Side-chain edits in a minibinder against a Nonomuraea XRE family regulator

A helical surface that mixes leucine, isoleucine, methionine and phenylalanine with charged and amide side chains poses a double problem. A binder has to cover the nonpolar groups closely without stranding the polar ones away from water or a hydrogen-bonding partner. The surface in this case belonged to an XRE family transcriptional regulator from Nonomuraea, possibly one domain of the protein, and the binder was a helical minibinder of 66 residues. All structures and binding outcomes here were predictions drawn from modeled interfaces, and none was measured.

Target sequence: MPTPPQRPADAALLHHLRTRRDELLPEVPLKAIADKVARTAGYNFYPNKLRRIESGETSASDLDYAWVAWAVNATPNQVEEVGRPEAARLLREIIDKHSPKDTILSAVLAPDVTPDAVQKHLRQKLEEIRSAPNFTPEERASMEEFLIAQIELLLQNVGRQMEMLRSR

Starting binder sequence: SRARARRRARGFSPKYRPLYLFFYDIISRLFYALYTFLFGGPEGFEEAFKEMEDLLYENFKEFAAR

In silico complex, binder last:
């Protein structure tokens, strides 16, 4: 019986980053990544092409690889480590063009970009504030304002970290 | 760390102690999700997380003093 093909290291990185899971970031479907690439890069990119790239059935162009790497949040260093230095260079250019702050805000606030678990979690916590029985309506409004301010600071801090990583 | 957050929470009144931990849990989970989603790994995570913890604590002290 034939042995299943071994994934090349570059294909394995993309597959790993798309399919990793944690409490707030469920596995991202092929279609979500393909749509993100097509929407942002402005060219046709279909889920079946991504599937073939991730399996190693098709060797990705450096441009395709860089856009998928961007969409799954690979770093240029990770891309270099798997033997794709030109894709890594393109990825740096893509990151510079597409502000991390705008991307982060879209992922957190927009339903079609933000992971469902993160959005659901934030909505649940806002409801807990709005119904907290030991606080006045004025206190609840202050608690909501405080939470929003901390989220904004967190997004600024993450955006600053993204800029420092790119400059290395 | 959550242990540090629990120690810091003891410094607040009974009204604000659970509120501090409530905000801490929200912000730390969101930070973890965004950091791992955007950066793909833990490099620099501990330093950035500690900065977030300290800032939240200082900001909450001001909030609770109002």
């Amino acid at each position: 019986m034939p042995t299943p093909p071994q994934r090349p290291a570059d294909a394995a990185l993309l597959h790993h980053l798309r399919t990793r899971r944690d409490e707030l970031l469920p596995e991202v479907p092929l279609k979500a990544i393909a749509d993100k690439v097509a929407r942002t890069a402005g060219y046709n990119f279909y889920p079946n092409k991504l599937r073939r790239i991730e399996s190693g059935e098709t060797s990705a162009s450096d441009l395709d690889y860089a856009w998928v790497a961007w969409a799954v949040n690979a770093t240029p260093n990770q891309v270099e480590e798997v033997g794709r230095p030109e894709a890594a260079r393109l990825l740096r250019e893509i990151i510079d063009k597409h502000s991390p702050k705008d991307t982060i805000l879209s992922a957190v606030l927009a339903p079609d970009v933000t992971p469902d678990a993160v959005q659901k979690h934030l909505r649940q916590k806002l409801e807990e504030i709005r119904s907290a029985p030991n606080f006045t309506p004025e206190e609840r409004a202050s608690m909501e304002e405080f939470l929003i301010a901390q989220i904004e600071l967190l997004l600024q801090n993450v955006g600053r970290q993204m800029e420092m990583l790119r400059s290395r | 760390s959550r242990a540090r957050a629990r120690r810091r929470a003891r410094g607040f009144s009974p009204k604000y102690r659970p509120l501090y931990l409530f905000f801490y849990d929200i912000i730390s989970r969101l930070f973890y999700a965004l950091y791992t989603f955007l950066f793909g790994g833990p490099e620099g995570f501990e330093e950035a997380f500690k900065e977030m913890e300290d800032l939240l604590y200082e900001n909450f002290k001001e909030f609770a003093a109002r």

In the starting model, the binder's second helix laid Leu19, Phe22, Phe23, Ile26, Ile27, Leu30, Phe31 and Phe39 along the target's C-terminal helices. Its third helix gathered Leu56, Asn59, Phe60 and Phe63 around target Phe146. Each trial was made on the best design so far, called the reference, beginning with this one.

Trial 1 made the edit Lys15Arg, and predicted binding was essentially unchanged. In the loop before the binder's second helix, lysine had rested against target Phe135 and formed a salt bridge with Glu139. Arginine did the same and added a hydrogen bond to the backbone of target Asn134, while the pose shifted. Either long, positive side chain appeared to suit this pairing of a ring and an acid. The reference kept lysine.

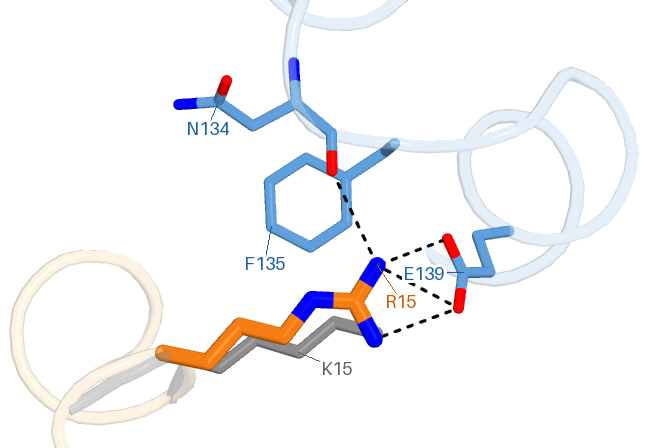
Lys15Arg near target Asn134, Phe135 and Glu139, with the old binder laid onto the new pose, the old side chain in gray, the new one in orange and target residues in blue. These views use one predicted model apiece and draw its polar contacts as dashes; a bond that most other predictions lack is treated as absent in the text.

Trial 2 tested Phe37Leu, which was predicted to be harmless. Late in the second helix, phenylalanine had touched target Asn73 and made a backbone hydrogen bond with Arg20. The pose moved, and leucine only grazed target Ala110 and Val113. The original contacts therefore seemed dispensable, but with no gain the edit was not kept.

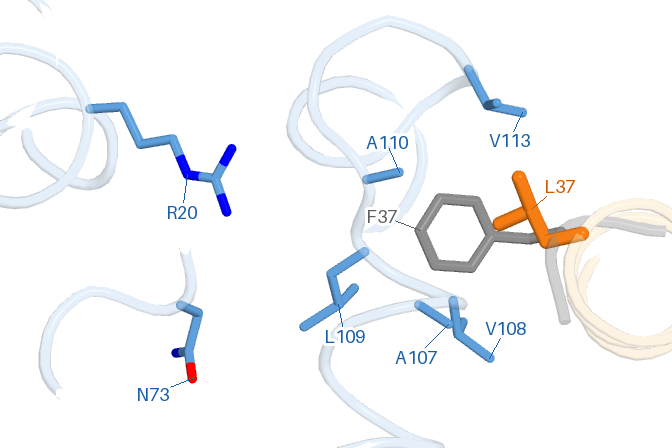
Phe37Leu with target Arg20, Asn73, Ala110 and Val113 among the surrounding residues.

In trial 3, Ile26Thr was expected to enhance affinity. Isoleucine, in the middle of the second helix, had contacted target Lys125 and Leu147, whereas threonine contacted only Lys125. Elsewhere, binder Ile27 reached target Ile151 and binder Arg29 formed a salt bridge with target Asp22. A smaller, more polar side chain may have suited the lysine's surroundings and let neighboring residues settle. This design became the reference.

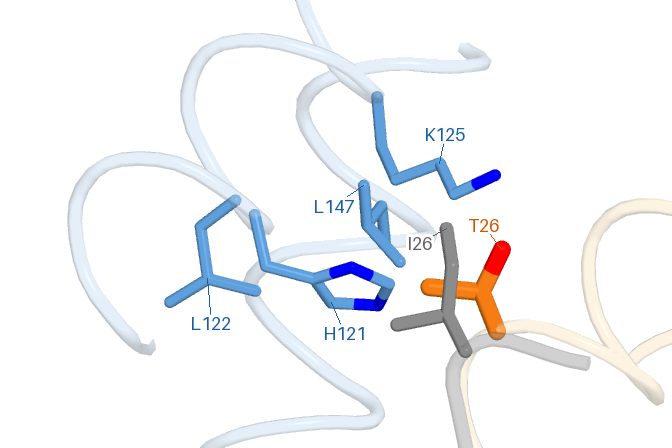
Ile26Thr beside target His121, Leu122, Lys125 and Leu147.

Trial 4 combined Gly40Gln with Glu43Asn, and predicted binding was greatly reduced. In the loop between the binder's second and third helices, Gly40 had made a backbone hydrogen bond with target Gln78, and Glu43 had brushed Thr75. Neither replacement held a lasting contact. The pose shifted, binder Arg29 left target Asp22 and Leu24, and binder Leu38 left Ile104. Glycine allows backbone angles that other residues resist, so the turn may have been strained, but the two effects could not be separated. Both edits were dropped.

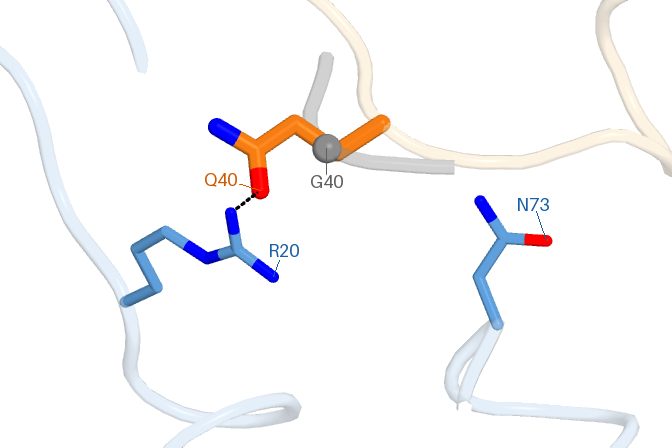
Gly40Gln with target Arg20 and Asn73, the old binder laid onto the new pose.

Trial 5 introduced Leu56Val, which was predicted to be very harmful. From the third helix, leucine had lain against target Phe146 and Gln150, and valine scarcely reached either. Binder Ala33 also lost target Leu25. Valine is shorter and branches next to the backbone, which makes it less favorable in a helix. The likely lesson was that this position needed reach as well as nonpolar character. Leucine stayed.

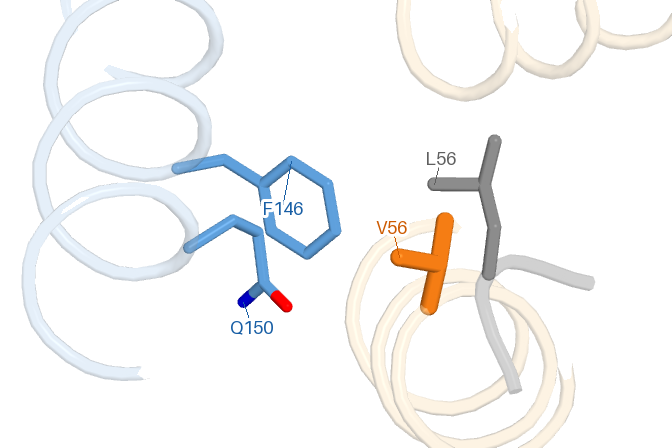
Leu56Val opposite target Phe146 and Gln150.

With Phe31Tyr in trial 6, predicted binding was improved. This second-helix ring had touched only target Leu154. Tyrosine kept that contact, extended to Asn157 and Val158, and hydrogen-bonded to Asn157. Binder Ile27 gained target Leu154 and binder Met52 gained Gln150, although binder Phe39 lost Val158 and the salt bridge from binder Arg29 moved to target Glu23. A nonpolar ring with a polar tip plausibly matched a spot where a leucine bordered an amide. The edit was carried into the new reference.

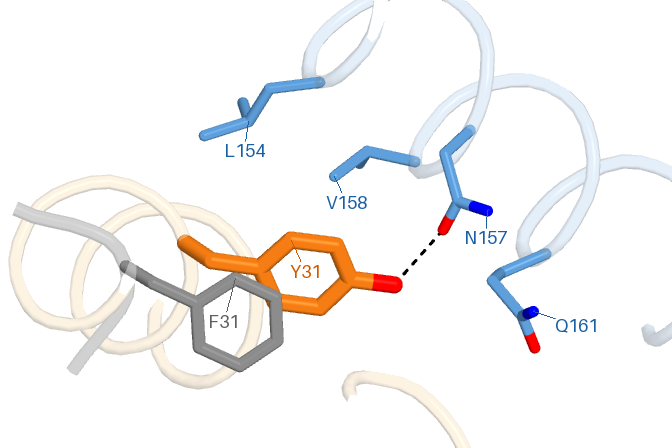
Phe31Tyr among target Leu154, Asn157, Val158 and Gln161.

Glu51Asp, in trial 7, left predicted binding about the same. Glutamate on the third helix had hydrogen-bonded to target Asn157 and formed a salt bridge with Arg160. The shorter aspartate lost both and stayed only faintly in touch with Asn157, while binder Leu55 gained target Leu153. Those polar links may have been worth little in competition with water, or the new packing may have offset them. The reference retained glutamate.

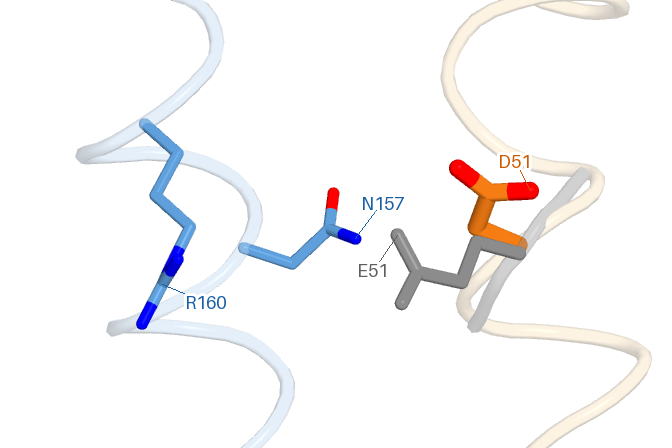
Glu51Asp facing target Asn157 and Arg160.

Trial 8 applied Lys15Arg to the updated reference, and the edit was again predicted to be harmless. Arginine preserved the contacts with target Phe135 and Glu139 and added the hydrogen bond to the Asn134 backbone, while binder Leu38 lost target Met162. On both backgrounds, the extra hydrogen bond brought no net predicted gain. Lysine remained.

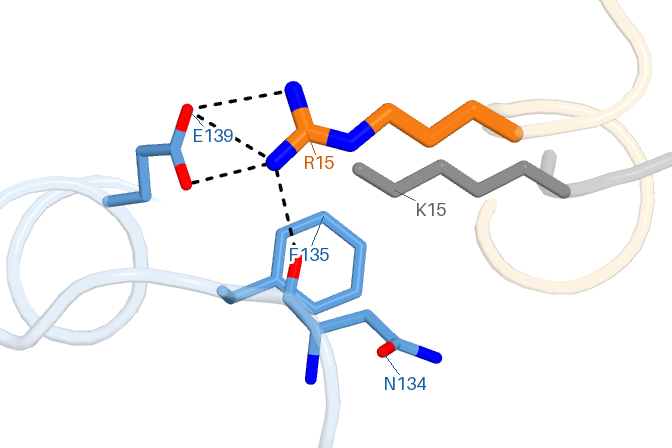
Lys15Arg alongside target Asn134, Phe135 and Glu139.

Trial 9 tried Ala33Tyr, with no appreciable change in predicted binding. Alanine on the second helix had sat against target Leu24 and Leu25, whereas tyrosine lay against Val118. Binder Leu30 gained target Leu122, but binder Arg29, Phe37 and Leu38 lost target Glu23, Leu25 and Ile104, respectively. The larger residue seemed to trade one set of contacts for another, and it was not adopted.

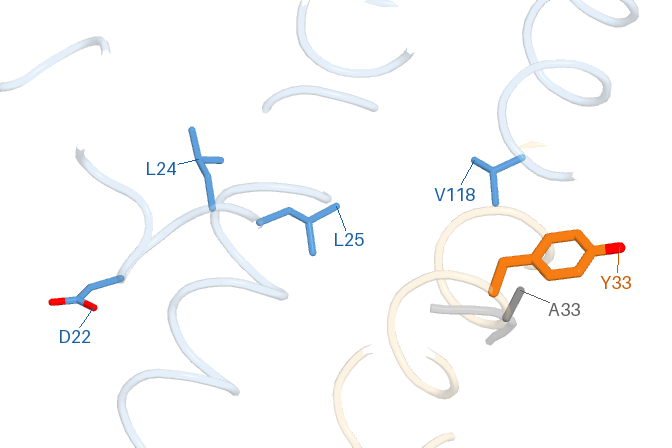
Ala33Tyr with target Asp22, Leu24, Leu25 and Val118.

In trial 10, Met52Tyr was expected to reduce affinity. Methionine on the third helix had fitted against target Gln150, Leu153 and Leu154. Tyrosine kept the leucines and hydrogen-bonded to the Gln150 backbone. However, binder Ile27 exchanged target Leu154 for Leu147, and binder Glu51 lost its bond to Asn157. A rigid ring probably fitted this shared space less well than a flexible chain, despite the new hydrogen bond. Methionine was kept.

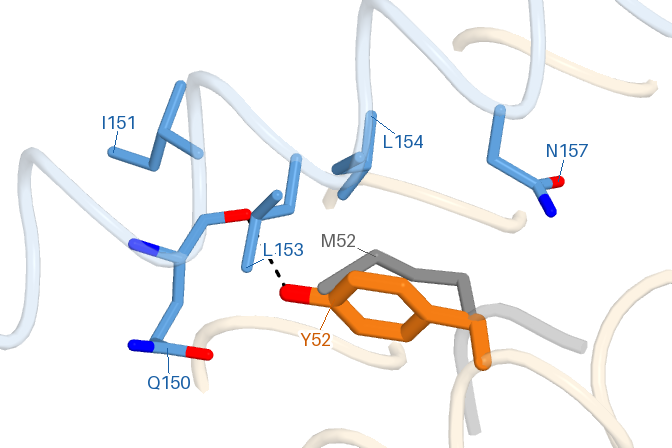
Met52Tyr against target Gln150, Ile151, Leu153, Leu154 and Asn157.

Predicted binding was essentially unchanged by Tyr16His in trial 11. At the start of the second helix, tyrosine had only skimmed target Phe135 and Glu139, and histidine made no persistent contact. Binder Ile27 picked up target Leu147. Position 16 appeared peripheral, with little to lose, and the reference stood.

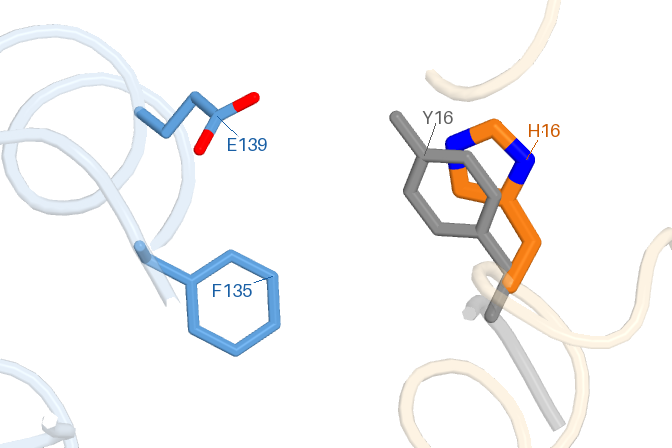
Tyr16His near target Phe135 and Glu139.

Trial 12 made Leu38Ile, an edit predicted to be harmless. Near the end of the second helix, leucine had touched target Ile104 and Met162, and isoleucine held only Met162. Unlike valine at position 56, this replacement moved the branch point without making the side chain smaller, and the Ile104 contact seemed expendable. The edit was not carried forward.

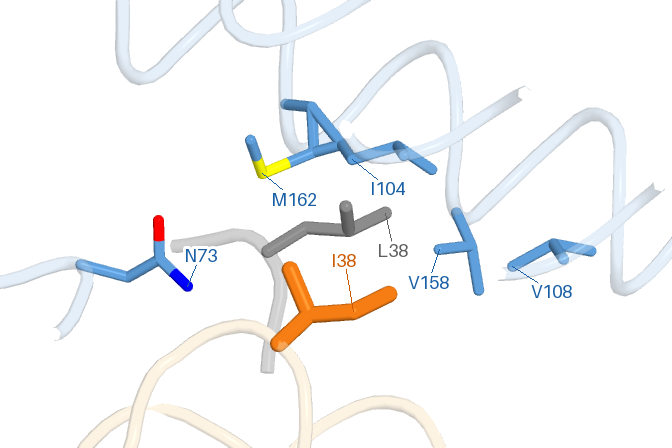
Leu38Ile with target Asn73, Ile104, Val108, Val158 and Met162.

Trial 13 paired Phe23Ile with Phe37Leu, and together they were predicted to be harmful. Phe23, on the second helix, had spanned target Met143, Phe146 and Leu147, but isoleucine reached only Phe146. Phe37 had touched target Leu25, and leucine found no stable partner. Binder Leu19 also lost target Phe135, while binder Ile27 gained Leu147. Because Phe37Leu alone had been neutral, the missing ring at position 23 was the likelier cause, although that earlier trial used a different reference. Neither edit was retained.

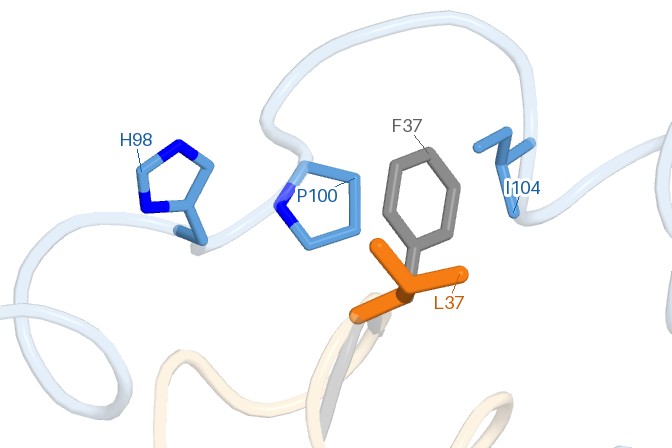
Phe37Leu with target His98, Pro100 and Ile104, the old binder laid onto the new pose.

Trial 14 joined Leu30Ser to Phe37Tyr, and predicted binding was improved. Leu30, on the second helix, had contacted target Ile151 and Leu154, while serine lay only loosely near Val118, His121, Leu122 and Leu154. At position 37, the ring moved from target Leu25 to Pro115, and proline rings often stack well with aromatic side chains. Binder Thr26 and Ile27 both gained target Leu147, and binder Leu38 lost Ile104. Less bulk at position 30 may have let the helix seat more closely, or the proline contact may have helped, but neither edit was tested alone. Both entered the reference.

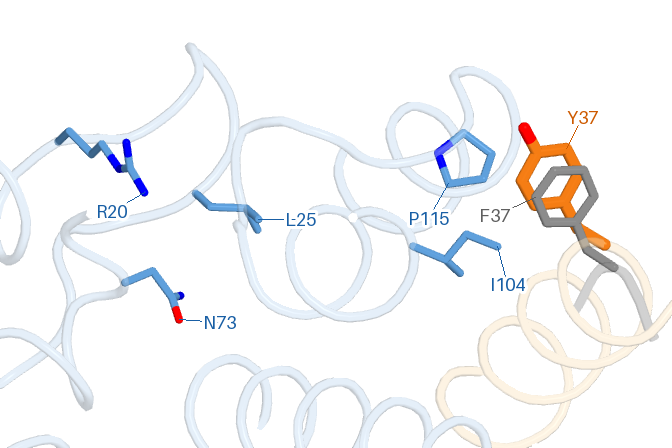
Phe37Tyr with target Arg20, Leu25, Asn73, Ile104 and Pro115.

Tyr31Thr, in trial 15, was expected to reduce affinity. Threonine still touched target Leu154 but gave up tyrosine's contacts with Asn157 and Val158, including the hydrogen bond. Binder Glu51 lost its bond to Asn157 as well. Taken with the earlier comparison to phenylalanine, this suggested that a hydroxyl helped here when a long ring carried it to its partner. Tyrosine stayed.

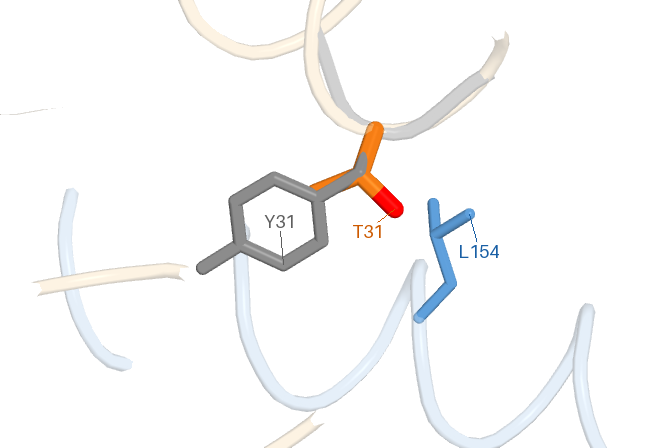
Tyr31Thr beside target Leu154, the old binder laid onto the new pose.

Trial 16 tested Phe39Met, and predicted binding held about level. At the end of the second helix, phenylalanine had covered target Gln161, Met162 and Leu165. Methionine kept Met162 and Leu165, so a sizable nonpolar side chain seemed sufficient without a ring. The reference was left as it was.

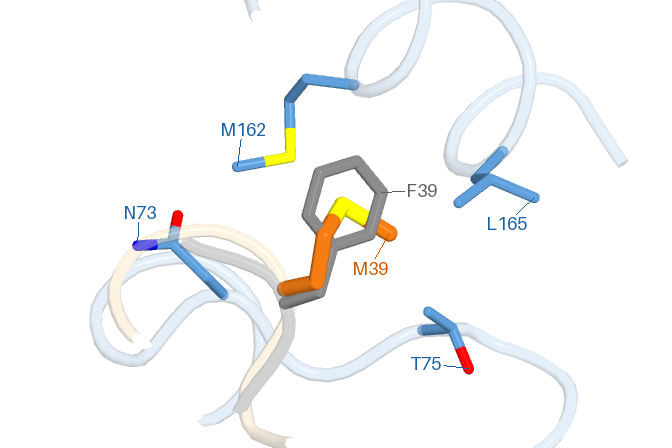
Phe39Met with target Asn73, Thr75, Met162 and Leu165, the old binder laid onto the new pose.

In trial 17, Ile27Tyr was predicted to be harmful. From the second helix, isoleucine had nestled among target Leu147, Gln150, Ile151 and Leu154. Tyrosine hydrogen-bonded to the Gln150 backbone and kept Gln150 and Leu154, but lost Leu147 and Ile151. Binder Thr26 also lost target Leu147, binder Glu51 lost its bond to Asn157, and binder Met52 moved from Gln150 to Asn157, while binder Leu55 gained Leu153. As at position 52, a backbone hydrogen bond apparently could not repay disturbed packing. The edit was discarded.

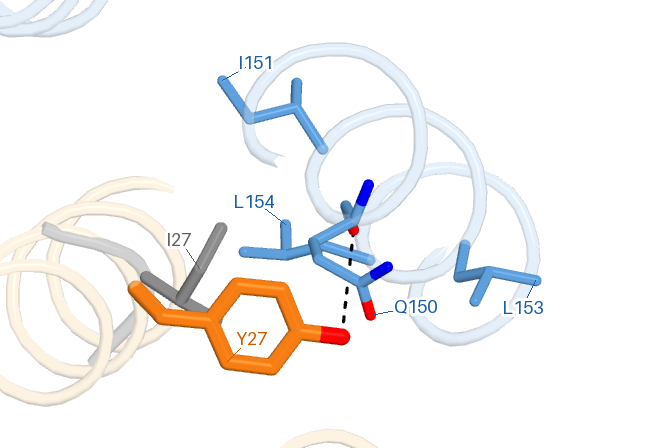
Ile27Tyr against target Gln150, Ile151, Leu153 and Leu154, the old binder laid onto the new pose.

The best design overall was the reference from trial 14, carrying Ile26Thr, Leu30Ser, Phe31Tyr and Phe37Tyr. Its predicted binding was greatly improved over the start, and its interface was modeled with confidence.

Final binder sequence: SRARARRRARGFSPKYRPLYLFFYDTISRSYYALYTYLFGGPEGFEEAFKEMEDLLYENFKEFAAR

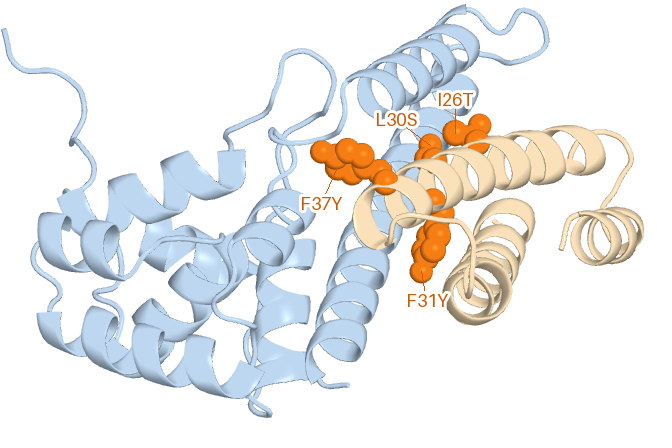
The whole final complex, with the target in pale blue, the binder in pale orange and the side chains that differ from the start as orange spheres.

The predictions favored a binder that closely covered the target's helical stretch from Met143 to Val158. Compact, nonpolar Ile27 suited target Leu147, Ile151 and Leu154, and flexible Met52 suited Gln150, Leu153 and Leu154. Position 56 needed leucine's reach toward target Phe146 and Gln150, and position 23 probably needed its ring across Met143, Phe146 and Leu147. Binder Leu19, Phe22, Asn59, Phe60 and Phe63 also lined the interface, though they were never varied. Tyrosine was favored at position 31, where it could both cover target Leu154 and bond to Asn157. Smaller, polar threonine was favored at position 26, and serine at 30 was favored in combination with tyrosine at 37.

Positions 15, 16, 33, 38, 39 and 51 tolerated the replacements tried, with no predicted benefit. The predictions argued against shortening binder Leu56 or Tyr31, changing Gly40 and Glu43 together, and forcing tyrosine into positions 27 or 52, where a new hydrogen bond came at the apparent cost of a close fit.